The target was Activator of Hsp90 ATPase homologue 1/2-like C-terminal domain-containing protein.

Target sequence: MEEKTMRNSEDISVIIINGDIETVWDAITDEKKLKEWYAPGSPWEIPNLKVGEQAKFTLMPSVHNNLSDPYSMTMTIRTVTPYEEFSIYLDEQQMLLSFALHSERNGVSVTINSAGFNESLANLKALVEGKEIPYV

Starting minibinder sequence: MTIEEMDKVLEEFIEKAEKYLKKTGKKVKKSPSLEQFLRIYKLKARLKTEKARRIVKKVKELVQ

Structure prediction before any mutation:
């Protein structure tokens, strides 16, 4: 049985969330909520949610990643289109990370422009739906 | 963090995950923090060495 977020696409991650689009948008753009779902316990710093401003993500050591020290990444905000797209440019990696939202008949779809986010998106779904996150 | 330091982190993860697989017959459970570290490693290594490709492949074989 394939995982529910696999859709024969190798370069995106996508999920459908039962909730309103404003709640999903808040969870994707609020540094405190990002810490809960994206990589639980690893903080984001988004002091100004505005194009051209800097953000920071710090991956914290854990038994799951085997890091000994925190690893921080500085990012530049590229897109803030409320309820449609939040994107950030990972400066050192020269890569755009995009969260795209669309209203669907039965919820909100969230698409990330890279593979490897299925577990994070499952956590986001759980957070928005008021359930315990499934992956740490 | 240099690519060489990242190599070491992942090589140690591989060693632990292989030991876990031999002891239990199970792969390590997927974790978002490992996935994000591995994704960043792949991006950083795109200038890339054969070693980095082998490391990424091996990590993927040991998680589920």

All structures and changes in binding described here were predicted by computation, and none was observed experimentally.

The first mutant, K30→H, had about the same predicted affinity as the starting binder, which remained the parent sequence. K30, in a binder loop, had formed a salt bridge with target E119, whereas histidine only grazed target E119, Y135 and V136. The salt bridge therefore appeared to contribute little.

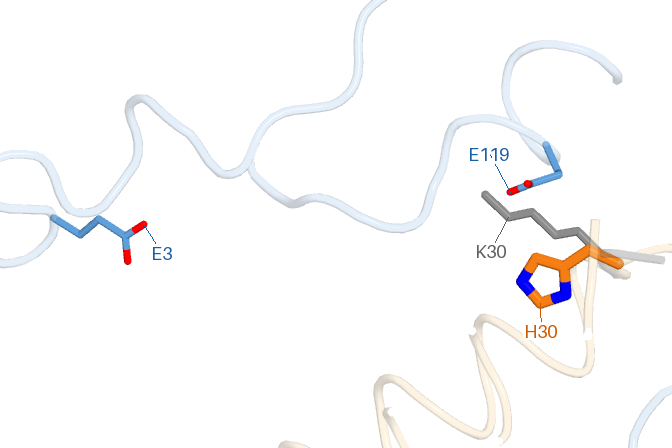
K30→H near target E3 and E119, with the old side chain in gray, the new one in orange and target residues in blue. Throughout, dashed lines are the polar contacts of just the one model drawn; the text follows the consensus of the predictions, so the two can differ.

P32→Q was strongly disfavored by the calculation. The proline, in the binder's second helix, had nestled against target A39, P40, E119, Y135 and V136. The mutant could not be placed reliably on the target, which suggested that a longer, polar side chain did not fit this enclosed and largely nonpolar site.

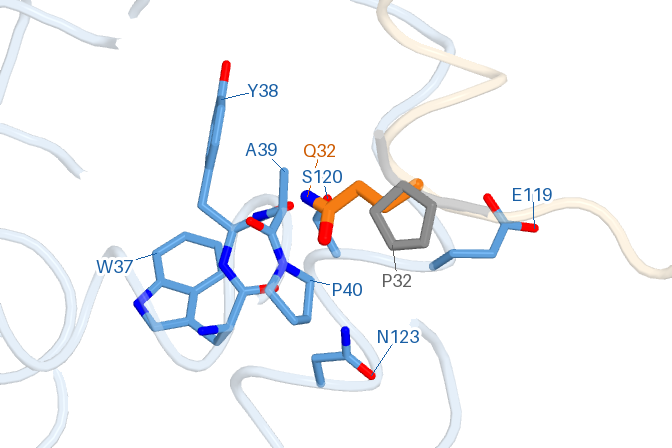
P32→Q overlaid on the parent pose, with target A39, P40, E119 and N123 among the residues shown.

With P32→Y, predicted affinity was far lower than for the parent sequence, and no dependable binding geometry emerged. An aromatic ring could in principle have supplied nonpolar contact with target A39 and P40. That tyrosine fared poorly, like glutamine, pointed to size as the shared problem.

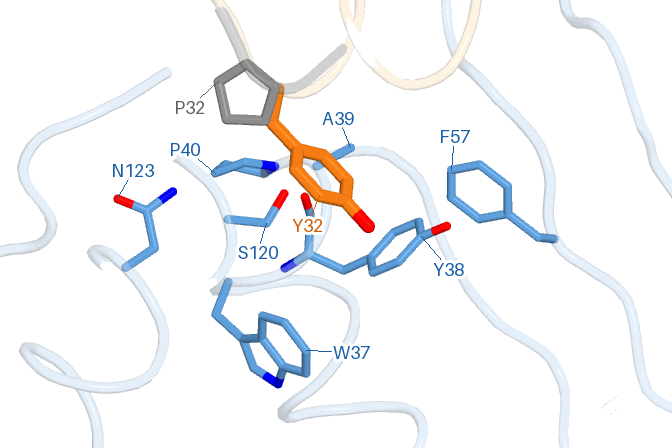
P32→Y overlaid on the parent pose, near target W37, Y38, A39 and P40.

The calculation strongly disfavored S33→A, one residue further along the helix. Serine and alanine both made only light contact around target L59, S62, H64 and N65, but in the mutant, binder V9, L34 and F37 lost their packing against target L67, N65 and Y71, respectively. The serine hydroxyl may have helped seat the helix beside this partly polar target loop, although its own contacts gave little sign of such importance.

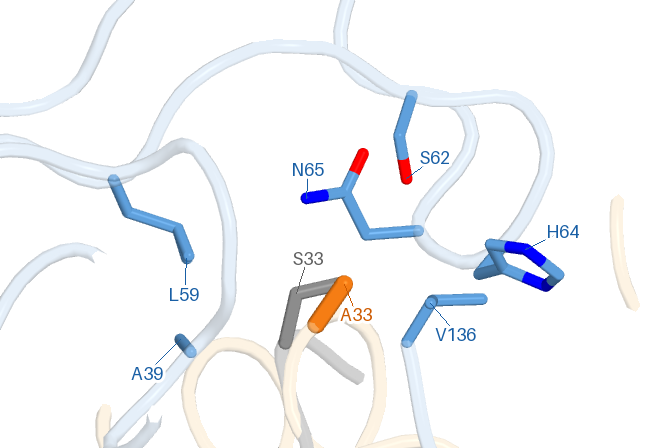
S33→A beside target L59, S62, H64 and N65.

E12→L, in the binder's first helix, lowered predicted affinity sharply. The glutamate had formed a hydrogen bond with target N66, which a leucine side chain cannot do. Loss of this polar pairing was a plausible cause, but the modelled complex was too uncertain to confirm it.

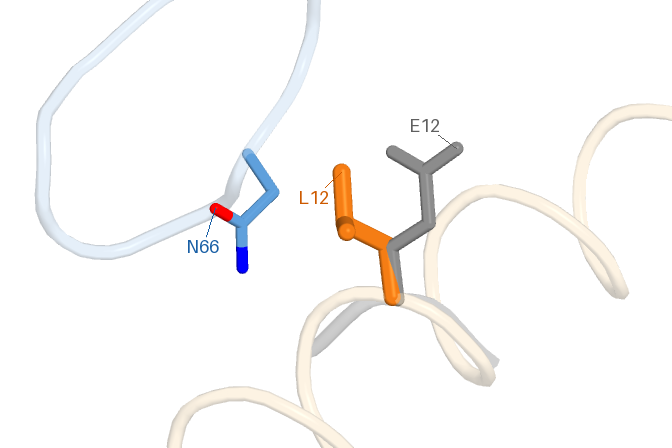
E12→L next to target N66.

Predicted affinity was lower for M6→V, in the same helix. Methionine had just reached target Y71, while valine made no stable contact. Packing was also lost between binder M1 and target Y71, binder V9 and target L67, and binder L34 and target N65. A shorter, β-branched residue, less suited to a helix, may have loosened this side of the interface.

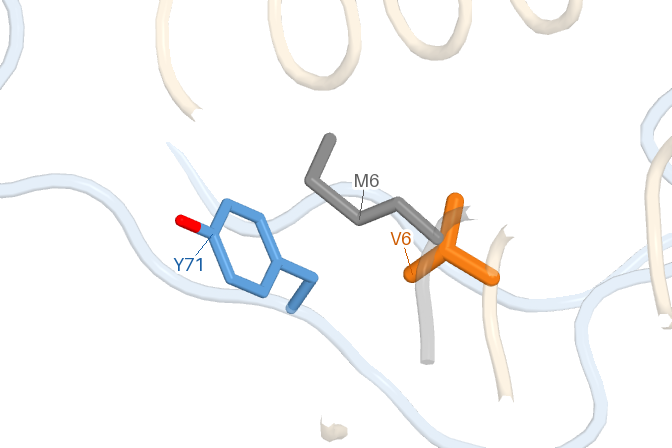
M6→V with target Y71.

Q36→K, in the second helix, was heavily disfavored by the calculation. The glutamine had rested against target Y38 and F117 while hydrogen bonding to Y38 and the backbone of target G116. The mutant had no well-defined bound position. Lysine cannot accept hydrogen bonds as an amide does, and it would probably have brought an unpaired charge into a sheltered site.

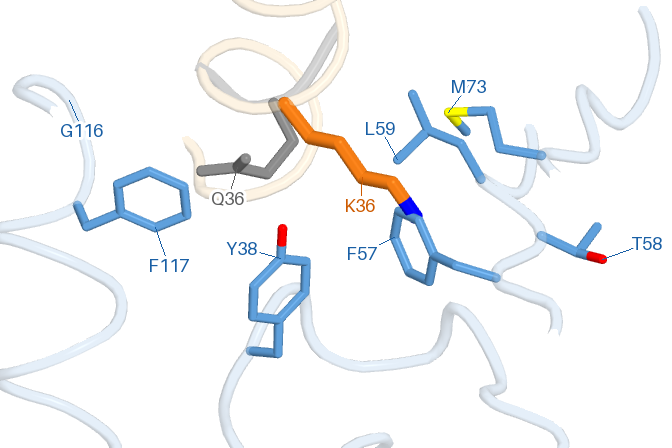
Q36→K overlaid on the parent pose, near target Y38, L59, G116 and F117.

F37→D gave a much lower predicted affinity. The phenylalanine ring had covered a hydrophobic patch formed by target L59, L67 and Y71, and without it no trustworthy complex was obtained. Aspartate, being short and costly to remove from water, was presumably a poor match for that surface.

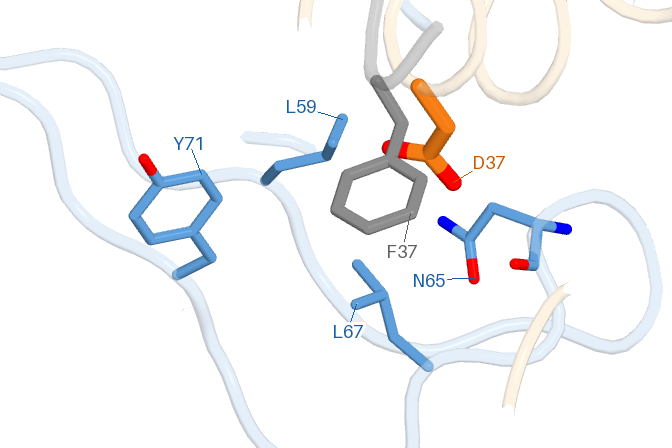
F37→D overlaid on the parent pose, facing target L59, N65, L67 and Y71.

P32→A gave a higher predicted affinity and was carried into the parent sequence. Alanine gave up the packing against target A39 and P40 but kept that against E119 and Y135, and its backbone formed a hydrogen bond with the backbone of target V136. Elsewhere, binder K30 replaced K29 against target Y135, and binder Q36 gained a hydrogen bond to target S120. Proline lacks a backbone NH. Glutamine and tyrosine had also supplied one, so the advantage of alanine probably lay in offering that donor while remaining small enough to fit.

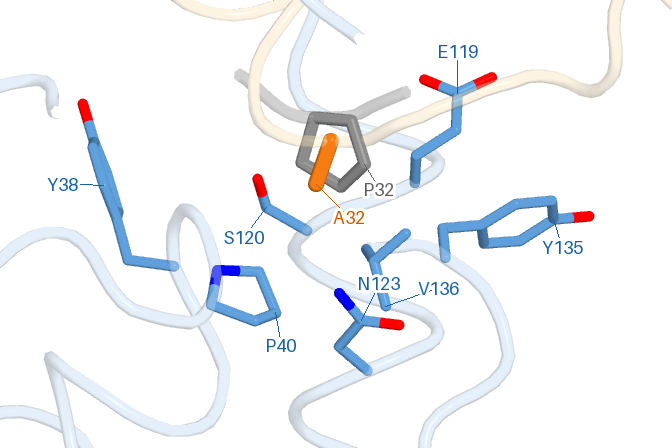
P32→A among target P40, E119, S120, Y135 and V136.

On this new parent sequence, S33→M was strongly disfavored by the calculation. The serine had been loosely surrounded by target A39, L59, S62, H64, N65 and V136, and the methionine mutant could not be positioned with any certainty. Crowding was a possible cause, but since alanine had also fared poorly, the site seemed to need the hydroxyl as well as a small side chain.

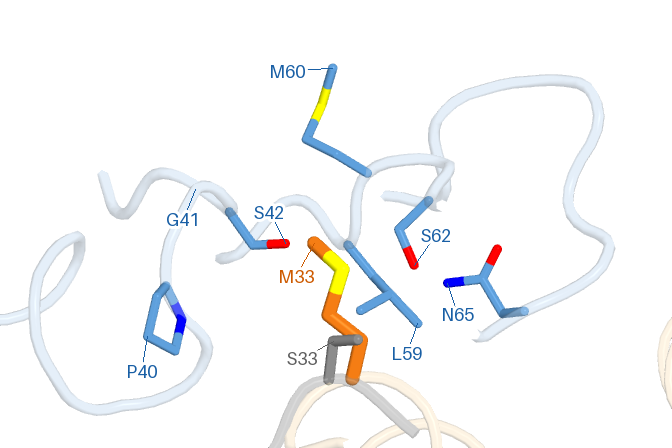
S33→M near target P40, L59, M60, S62 and N65.

S31→F, in the loop leading into the second helix, reduced predicted affinity. Serine had lain against target H64 and hydrogen bonded to the backbone of target V136. Phenylalanine contacted both residues but lost the bond. Binder A32 also switched its backbone hydrogen bond from target V136 to Y135 and lost its packing against target E119, suggesting that the ring had displaced this segment.

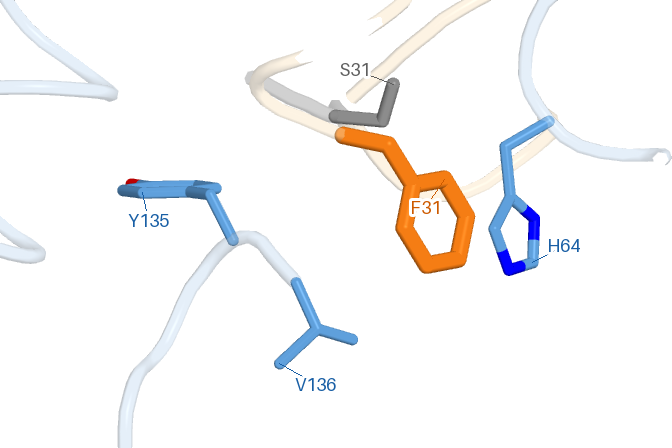
S31→F beside target H64, Y135 and V136.

F37→D, now tested with alanine at binder position 32, was again strongly disfavored by the calculation. The ring that had met target L59, L67 and Y71 was removed, and the bound arrangement was once more unresolved. The backbone bond gained at binder A32 apparently could not compensate for placing a charge at the hydrophobic patch.

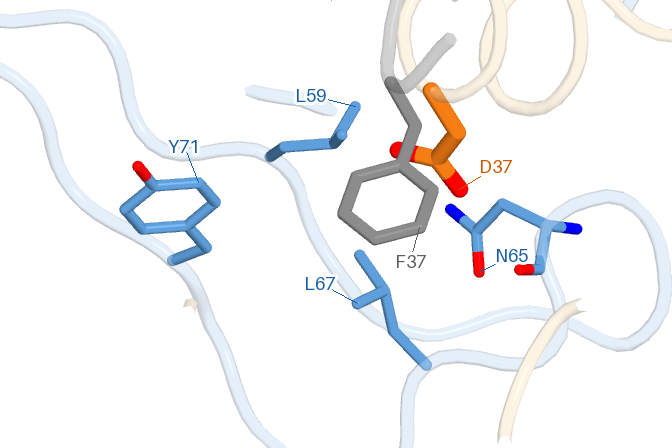
F37→D overlaid on the pose of the A32-containing parent, with target L59, N65, L67 and Y71.

The calculation favored R39→N, in the second helix, and this mutation joined P32→A in the parent sequence. Arginine had hydrogen bonded to target Y38 and leaned on target F117. Asparagine kept the F117 contact, settled against target G116 and hydrogen bonded to its backbone, a partner that binder Q36 relinquished. Binder S33 gained a hydrogen bond to target N65 and binder Q36 gained contact with target A39, while binder F37 lost its packing against target Y71. The short amide may have let the helix sit more comfortably against the target loop around G116.

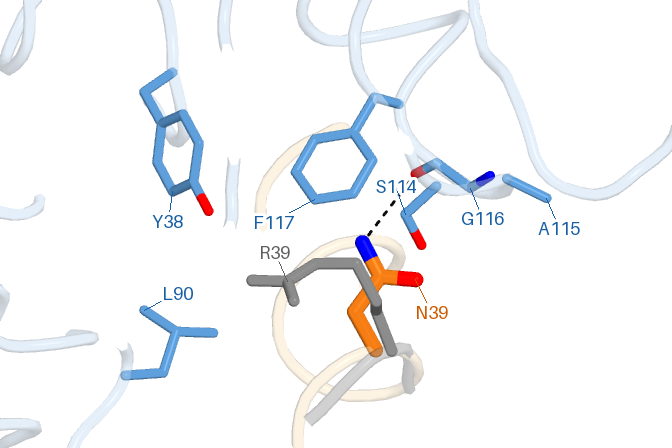
R39→N near target Y38, A115, G116 and F117.

E35→K left predicted affinity essentially unchanged and was not retained. This second-helix glutamate had hydrogen bonded to the backbone of target F117, N118 and E119, but lay close to the negative side chain of E119. Lysine lost those bonds and formed a salt bridge with target E119 instead, so the gain and loss may have cancelled.

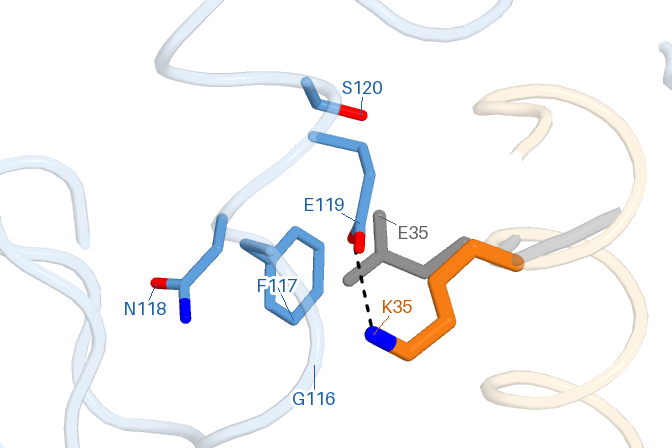
E35→K alongside target G116, F117, N118, E119 and S120.

The calculation was indifferent to E50→K, in the binder's third helix, and the parent sequence was kept. Neither side chain made persistent contact with the target, consistent with a position where charge mattered little to the interface.

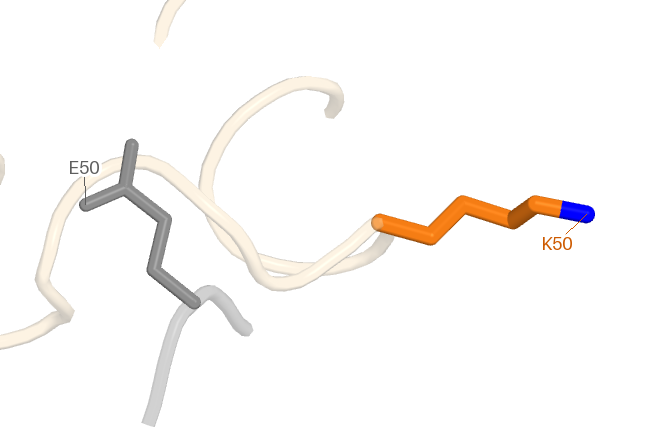
E50→K with the parent binder overlaid on the mutant pose and no target residue near enough to be drawn.

Predicted affinity fell steeply with A32→D. Alanine had fitted against target E119 and Y135 with its backbone bonded to target V136, whereas the aspartate mutant found no convincing placement. Added bulk and a negative charge near target E119 could both have contributed, in keeping with the poor tolerance of glutamine and tyrosine here.

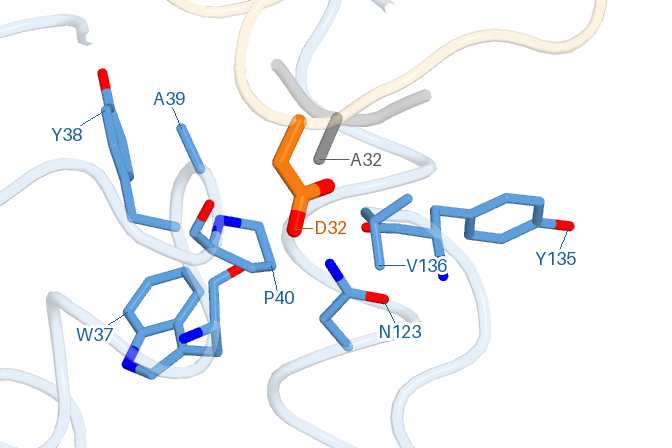
A32→D overlaid on the parent pose, near target A39, P40, Y135 and V136.

E35→A was neither favored nor disfavored by the calculation, so glutamate stayed. Alanine only brushed target G116 and E119, removing both the hydrogen bonds to the target backbone and the like-charge repulsion. With acidic, basic and small nonpolar residues all faring alike, binder position 35 appeared to make little net contribution.

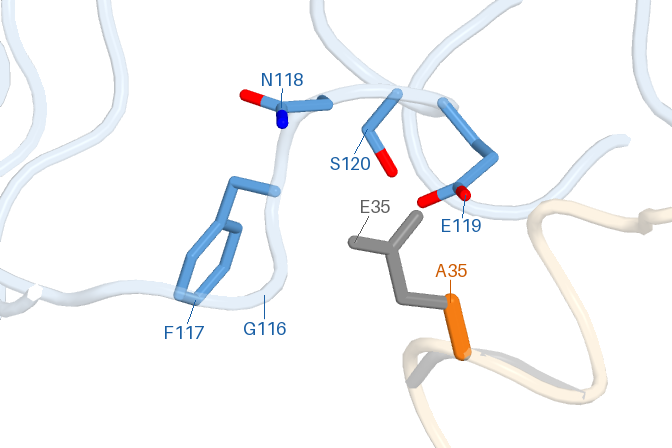
E35→A beside the target segment from G116 to S120.

For S31→H, predicted affinity was lower. Histidine contacted target H64 and V136, kept a hydrogen bond to the V136 backbone and added one to H64. However, the backbone bond of binder A32 moved from target V136 to Y135, as it had with phenylalanine, and binder S33 lost its bond to target N65. A ring at binder position 31 thus seemed to cost more by disturbing its neighbors than it gained through its own contacts.

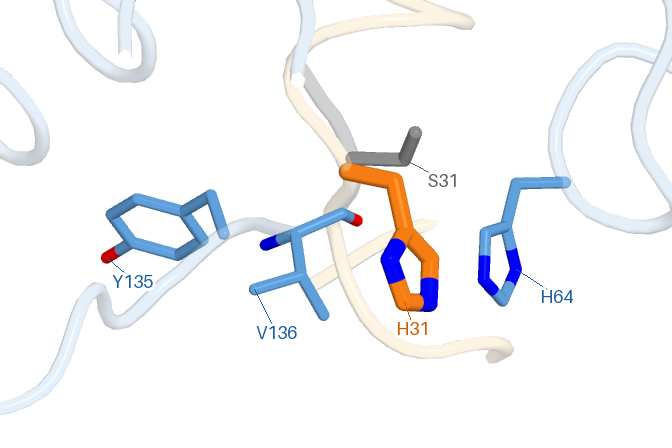
S31→H with target H64, Y135 and V136.

A45→T, toward the end of the second helix, gave a much higher predicted affinity and was retained. Neither alanine nor threonine made lasting contact with the target, and the only new interaction was a hydrogen bond from binder K29 to the backbone of target P134. An indirect effect on the binder's shape was possible, but the contacts did not account for so large a change.

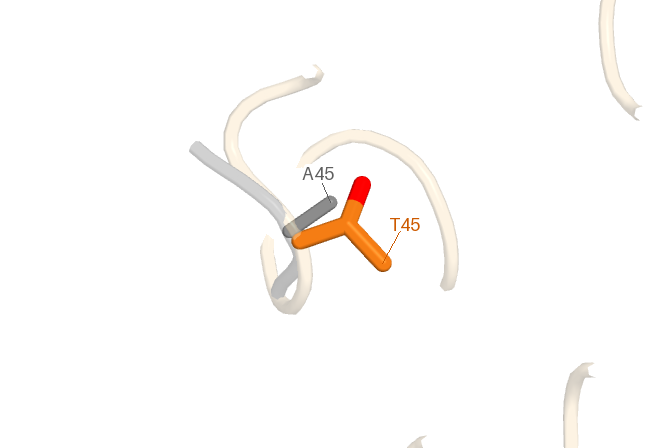
A45→T, with no target residue close enough to be shown.

The best design of the series combined P32→A, R39→N and A45→T. Its predicted affinity was far higher than that of the starting binder, and its interface was modelled with confidence.

Final minibinder sequence: MTIEEMDKVLEEFIEKAEKYLKKTGKKVKKSASLEQFLNIYKLKTRLKTEKARRIVKKVKELVQ

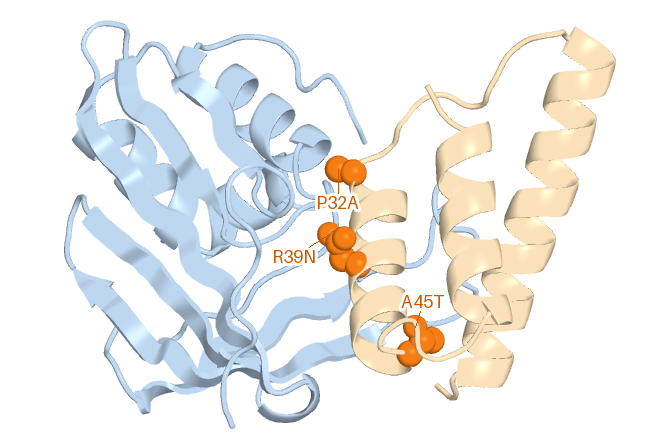
The whole final complex, with the target in pale blue, the binder in pale orange and the side chains introduced by P32→A, R39→N and A45→T as orange spheres.

Taken together, the predictions favored a binder that engaged this target mainly through its second helix and the preceding loop. Small residues were preferred at binder positions 31 to 33: serine at 31 and alanine at 32 to bond with the backbone of target V136, and serine at 33 beside target N65. Neutral amides suited binder positions 36 and 39, with glutamine bonding to target Y38 and S120 and asparagine to the backbone of target G116. Binder F37 supplied a hydrophobic ring for target L59 and L67, and binder I40 and L43, which were not varied, extended the packing toward target Y71, M73 and M95. In the first helix, the calculation preferred methionine to valine at position 6, near target Y71, and glutamate to leucine at 12, although the glutamate's bond to target N66 was not among the final contacts. Threonine was favored at binder position 45 for reasons that remained unclear.

The substitutions tested at binder positions 30, 35 and 50 made little predicted difference. The calculation argued against rings at 31, large or charged side chains at 32, loss of the small hydroxyl-bearing residue at 33, a positive charge at 36 and a negative charge at 37.